# Recognizing a helical surface on an ArsR-type domain

How does a small protein cover a patch of aromatic and aliphatic side chains while accommodating the charges around it? Burying hydrocarbon is favorable, but a polar group stripped of water needs a new partner. Here the patch belongs to an HTH ArsR-type domain-containing protein from Thermoplasmata, and the binder is an 86-residue helical miniprotein.

Target sequence: MHNFCTTVLYSFLFTFVDCENVFKCLFNAGKREIEIYKLLLRGSKRVDEICQIVGKDRSTVQRILNKLVKCKIVRREKRIIKNGGGYYFVYKAVSPDKLRRWLEKCIEDWQKEMKEAIKNIEEFMLS

Starting binder: DVEKLIKRIEKLLKDLEKFFKKAADSDISIKDYINARILYFIAQKLLKILKENPSEDIEKIIKILVKLLEKKLKKLEKKEEKKEKQ

Folding the sequences together gives this model.
Amino acid sequence: MHNFCTTVLYSFLFTFVDCENVFKCLFNAGKREIEIYKLLLRGSKRVDEICQIVGKDRSTVQRILNKLVKCKIVRREKRIIKNGGGYYFVYKAVSPDKLRRWLEKCIEDWQKEMKEAIKNIEEFMLS
Amino acid sequence: DVEKLIKRIEKLLKDLEKFFKKAADSDISIKDYINARILYFIAQKLLKILKENPSEDIEKIIKILVKLLEKKLKKLEKKEEKKEKQ
Repeated sequence: MHNFCTTVLYSFLFTFVDCENVFKCLFNAGKREIEIYKLLLRGSKRVDEICQIVGKDRSTVQRILNKLVKCKIVRREKRIIKNGGGYYFVYKAVSPDKLRRWLEKCIEDWQKEMKEAIKNIEEFMLS
Repeated sequence: DVEKLIKRIEKLLKDLEKFFKKAADSDISIKDYINARILYFIAQKLLKILKENPSEDIEKIIKILVKLLEKKLKKLEKKEEKKEKQ
């Protein structure tokens, strides 16, 4: 016989059925953000390069990039221009392998901690 | 009671939203960010379950889990406070 503890745990587990839901739930990243993240997996890019590829204006792309940087799945790196004294930014996606390993580890740890937190429920209810 | 626990979870969600705003301007690790996002997701699910099933037994279980979530958030907040002072 199952109990409501099992139901709570399974509800949590079933949310991660596909990659789009994982990105939305865990990184607050929608379809537009995922498209640009995937593009950056092919190599680091400047804003202008991204705009040309996705066919969107600079302000829209910059907004998406800022969101991706805030959710820590894209890094912004400053590059210094030789002999000019200026700089520009390049955007680089965090490795999918690194994201997968951290996601798996965090989810496993949370499952263990939640199970441990509720395993003494009989003692709590009877005391 | 159920209403008090609902308000407690809603406060936890607000505190997490404040945490994300601060974290956006810090060098928070991707591991800690993922943990905070999972914490937020779990809190949202617990709130939904509690609202849809407002029984005393469900309240007691969710209260235990909410205490775990609050403890984890305090740990993350403390870690980020140390980074701000450096």

All structures and binding effects described here are computed, not measured. Substitutions always refer to the binder, and each design is built on and compared with the baseline, the best design so far.

## The loop and the flanks of the interface

The first design combines Ile28Arg, at a loop residue touching target Lys72, with Lys72Arg in helix 3, where the binder's own Lys72 lies against target Trp110 and forms a salt bridge with target Glu113. When binding is evaluated, the pair is predicted to hurt it severely. No reliable complex emerges. An arginine beside the target's lysine may be repelled, but neither substitution is isolated.

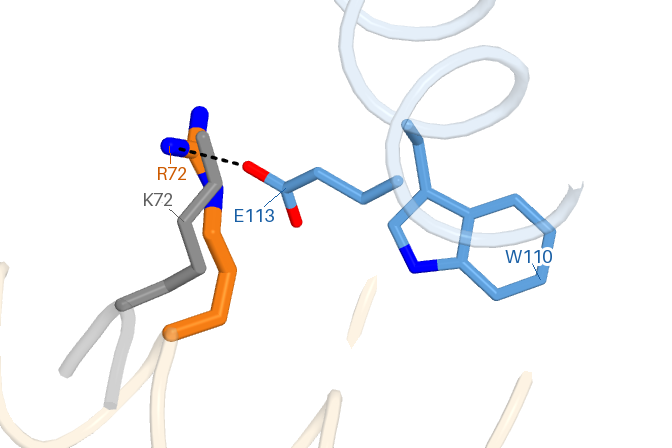
Binder Lys72Arg beside target Trp110 and Glu113, with the old side chain gray, the new one orange and target residues blue. The close-ups each come from a single predicted structure, whose polar contacts are dashed; the text follows the consensus of the predictions, so the two can differ.

Ile30Leu alters a helix 2 residue nestled against target Lys72, Leu99 and Trp102. In summary, the prediction is an improvement, and this design becomes the baseline. Leucine keeps the same partners, so moving the branch away from the backbone probably gives a better fit at equal volume.

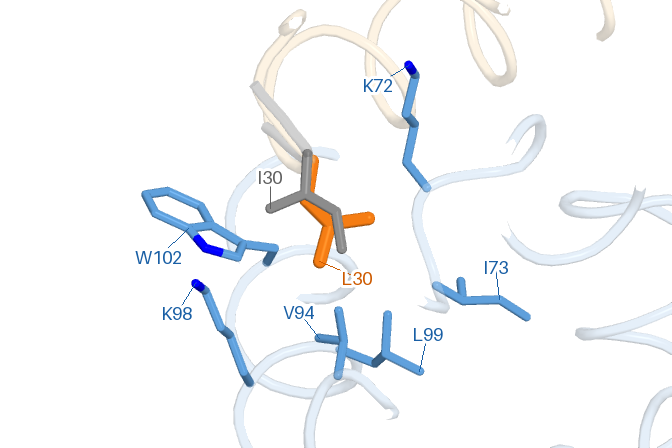
Ile30Leu among target Lys72, Leu99 and Trp102.

Arg37Met, Ile62Met and Ile64Phe come together. In helix 2, Arg37 hydrogen-bonds to the backbone of target Leu26; in helix 3, Ile62 has no steady partner and Ile64 meets target Ala117 and Phe124. Put simply, this binder is expected to stick far less tightly, and it finds no convincing placement. Methionine cannot replace arginine's hydrogen bond, which may contribute.

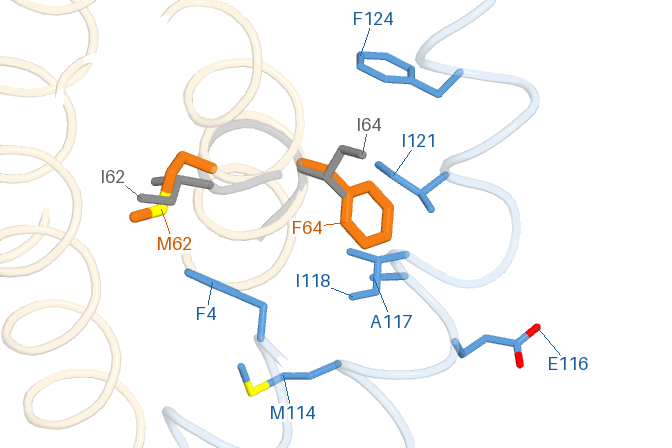
Ile64Phe and Ile62Met, overlaid on the baseline pose, near target Phe4, Ala117 and Phe124.

## Helix 2 and its surroundings

Asn35Asp and Phe41Val both fall in helix 2, where Asn35 touches target Cys106 and hydrogen-bonds to target Trp110, and Phe41 rests on target Phe12. Carrying both, the binder is predicted to be much weaker than the baseline. Its contacts cannot be assigned reliably, though burying a carboxylate beside the tryptophan is a plausible cost.

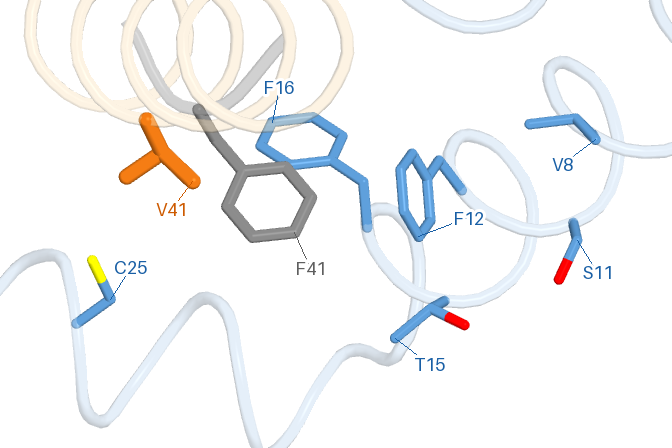
Phe41Val near target Phe12, Thr15 and Phe16.

Farther along helix 2, Ile42Phe replaces a contact with target Trp110 and Met114, while Lys45Leu replaces a residue with no steady partner in this baseline. Computed binding afterward is weaker. Phe42 adds target Phe12 and Leu45 reaches target Val8 and Ser11, but helix 3 loses contacts with target Met1 and Met114. Extra bulk on one helix may displace its neighbor.

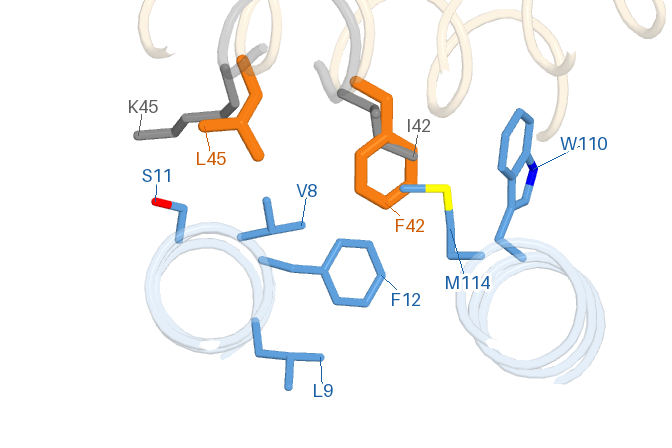
Ile42Phe and Lys45Leu facing target Val8, Ser11, Phe12, Trp110 and Met114.

Ile28Met changes the loop contact with target Lys72, and Leu39Gly removes a helix 2 side chain lying on target Trp110. On evaluation, the pair helps predicted binding, and both are carried forward. Each new residue only grazes its partner, while binder Asn35 gains a backbone hydrogen bond with target Trp110. Removing leucine may let the helix settle closer, although the credit cannot be divided.

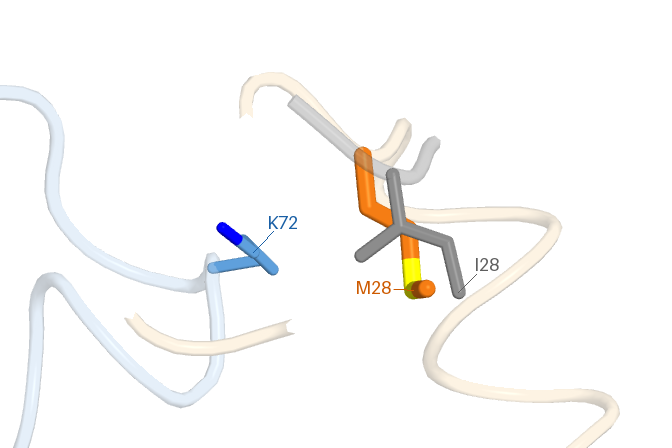
Ile28Met beside target Lys72.

Ala24Gly, Phe41Val and Lys60Ala trim one residue in each helix, where the old side chains touch target Lys70, Phe16 and Phe124, respectively. The computed verdict is an improvement, and all three join the baseline. Gly24 brushes target Lys70 and Lys72, Val41 retains target Phe16, and Ala60 has no lasting contact. These contacts do not explain the gain. Valine's acceptance here casts suspicion on Asn35Asp in the earlier pair, though the backgrounds differ.

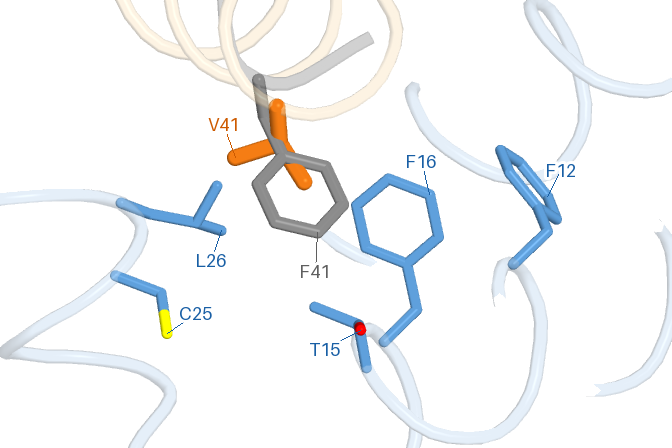
Phe41Val among target Phe12, Phe16 and Cys25.

Met28Glu puts a charge where the loop skims target Lys72, and Ile49Tyr enlarges a helix 2 residue touching target Val8. Simply put, the modelled binder holds on much less tightly. Glu28 finds no steady partner, and Tyr49 shifts to target Phe4. Binder Asp27 gains a salt bridge to target Lys98, but Asp25 loses its bridge to target Lys70 and Ser26 its backbone hydrogen bond to target Lys72, suggesting an unfavorable shift of the loop.

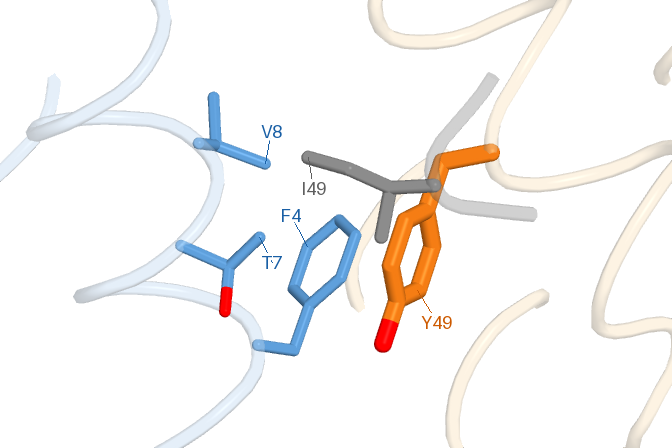
Ile49Tyr near target Phe4, Thr7 and Val8.

## The hydrophobic center

Ile34Glu alters a helix 2 residue surrounded by target Phe27, Trp102, Leu103 and Cys106. It comes with two helix 3 substitutions: Leu65Phe, at a contact with target Met114 and Ile118, and Leu69Arg, at one with target Trp110. With these three, the binder is expected to be far weaker than the baseline. No dependable bound arrangement appears, plausibly because charges now occupy nonpolar sites.

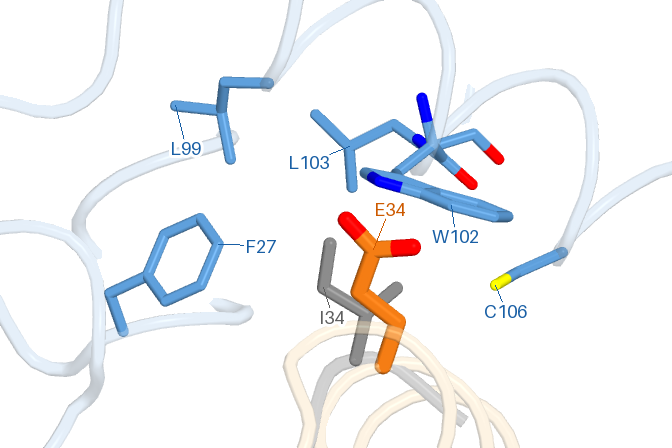
Ile34Glu, overlaid on the baseline pose, among target Phe27, Trp102, Leu103 and Cys106.

Ile42Phe returns, now with Lys72Asn. Binder Ile42 touches target Phe12, Trp110 and Met114, and binder Lys72 pairs with target Glu113. Predicted binding after these substitutions is weaker. Phe42 trades target Trp110 for Val8, while Asn72 still touches Trp110 but loses the salt bridge. Both designs containing Phe42 fall short, suggesting that the ring fits poorly, although it is never tested alone.

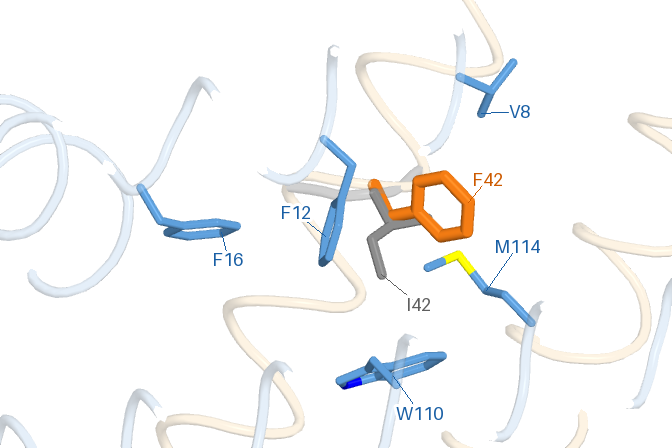
Ile42Phe among target Val8, Phe12, Trp110 and Met114.

Lys45Gln replaces a lysine that now hydrogen-bonds to target Thr15 and the backbone of target Phe12. Evaluated by computation, it neither clearly helps nor hurts binding, so lysine stays. Glutamine bonds to target Ser11 instead, perhaps exchanging one polar contact for another of similar worth.

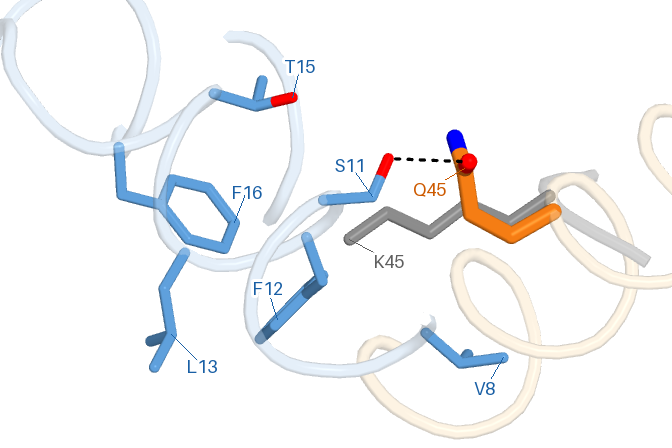
Lys45Gln near target Ser11, Phe12 and Thr15.

## Around the target's tryptophans

Leu30Met changes the residue against target Lys72, Leu99 and Trp102, and Ile38Tyr changes a helix 2 residue against target Cys106, Ile107 and Trp110. In sum, the prediction is a large setback. Tyr38 reaches additional residues and hydrogen-bonds to the backbone of target Leu13, but Met30 loses target Leu99, and binder Ile34 loses target Trp102 and Leu103. The tyrosine may gain its contacts by prying neighboring ones apart.

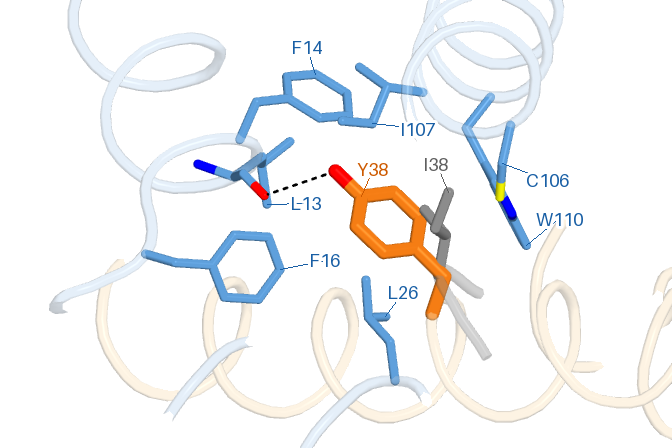
Ile38Tyr among target Leu13, Phe16, Cys106 and Trp110.

Leu30Ala shortens the same leucine, while Ile61Val shortens a helix 3 contact with target Phe4, Ile118 and Ile121. In plain terms, the binder is predicted to stick far less tightly. Its position on the target becomes uncertain, possibly because both hydrophobic sites are underfilled.

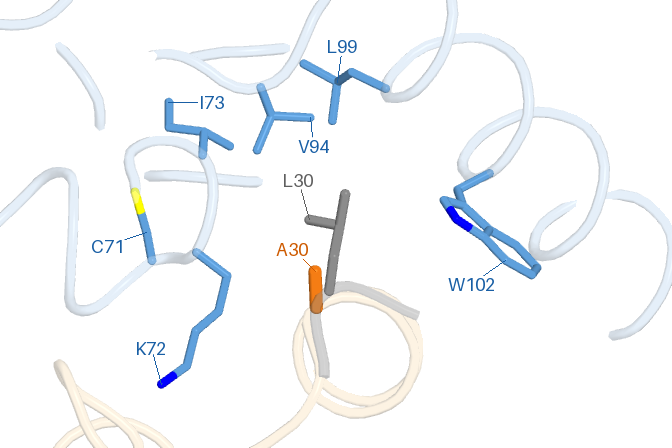
Leu30Ala, overlaid on the baseline pose, beside target Lys72, Leu99 and Trp102.

Ile58Thr and Leu69Ala shrink helix 3 residues touching target Phe4 and Trp110, respectively. Carrying them, the binder is expected to be about as strong as the baseline, and neither is kept. Both smaller residues retain their partners, which may explain the tolerance.

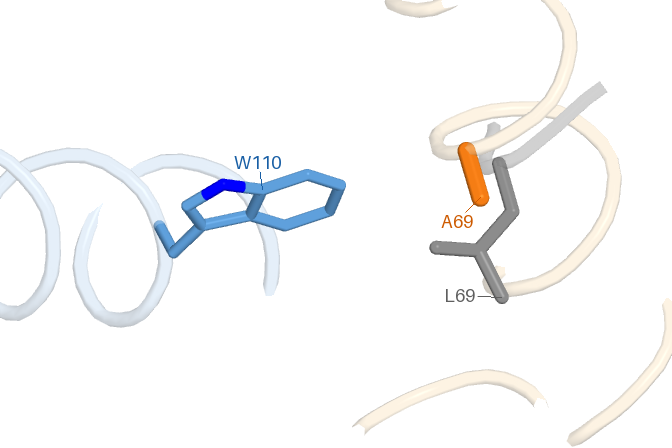
Leu69Ala beside target Trp110.

Leu30Phe, Lys45Leu and Lys72Leu alter, respectively, the binder's contact with target Leu99 and Trp102, its hydrogen bonds to target Phe12 and Thr15, and its salt bridge to target Glu113. Modelled binding afterward is much weaker, with no trustworthy complex to inspect. Crowding at position 30 and the lost polar interactions could each contribute.

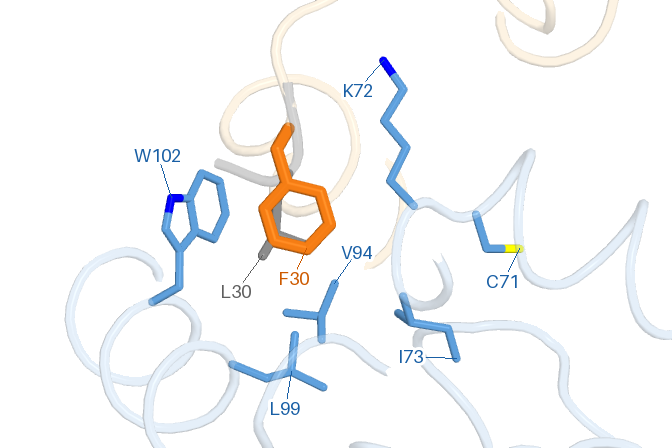
Leu30Phe among target Lys72, Leu99 and Trp102.

## The edge of the contact surface

Leu46Trp in helix 2 and Lys83Leu near the end of helix 3 replace residues with no steady target contact. When evaluated, the pair helps predicted binding, and both are kept. Trp46 lightly touches target Val8 and Met114, while Leu83 has no regular partner. Elsewhere, binder Val41, Asp57 and Ile61 gain contacts with target Thr15, Phe4 and Cys5, respectively, as binder Tyr33 loses target Phe27 and Asn35 loses target Cys106. The helices may settle differently, but neither substitution can be credited alone.

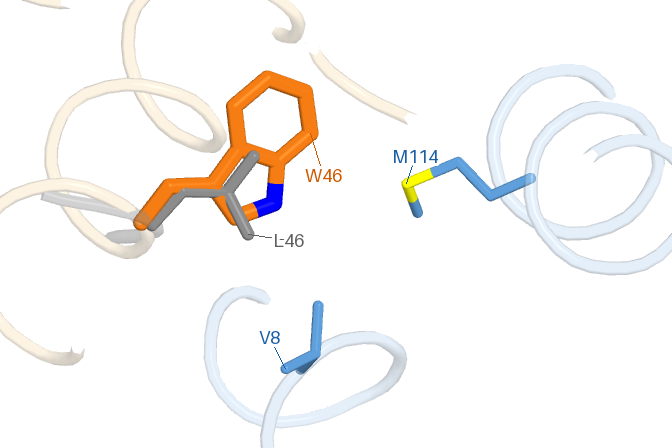
Leu46Trp near target Val8 and Met114.

## The whole interface

This last design is the best overall, with a confidently modelled interface and far better predicted binding than the start. It carries Ala24Gly, Ile28Met, Ile30Leu, Leu39Gly, Phe41Val, Leu46Trp, Lys60Ala and Lys83Leu.

Final binder: DVEKLIKRIEKLLKDLEKFFKKAGDSDMSLKDYINARIGYVIAQKWLKILKENPSEDIEAIIKILVKLLEKKLKKLEKKEEKLEKQ

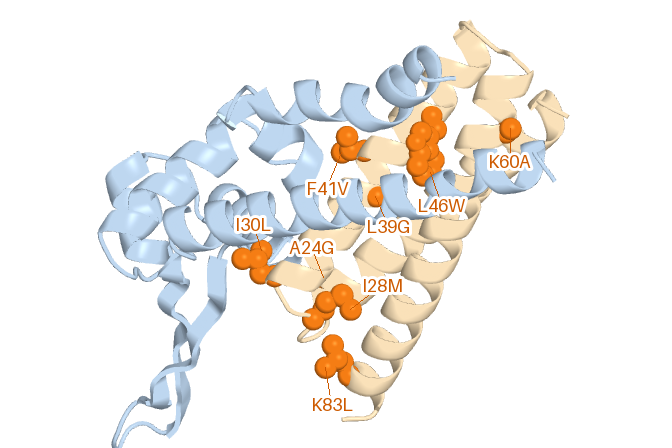
The final complex, with the target pale blue, the binder pale orange and side chains that differ from the start as orange spheres.

The predictions favor medium-sized aliphatic side chains against this target's aromatic surface. On binder helix 2, Leu30, the only gain traced to a single substitution, meets target Leu99 and Trp102, while Ile34, Ile38 and Ile42 cover the stretch from target Trp102 to Met114. On helix 3, Ile61, Ile64 and Leu65 extend the packing around target Ile118.

The favored designs also retain polar links: binder Asn35 to target Trp110, Arg37 to the target backbone, binder Lys72 to target Glu113, and the loop's backbone hydrogen bond to target Lys72. Smaller residues are accommodated at binder positions 24, 39, 41, 58, 60 and 69, as are glutamine at 45 and tryptophan at 46.

The predictions disfavor new charges at binder positions 28, 34 and 35, aromatic rings at 30, 38 and 42, alanine at 30, and removal of Arg37 or the binder's Lys72. Each of these cautions rests on designs with several substitutions. Overall, they favor side chains that fit without disturbing their neighbors over those that simply touch more of the target.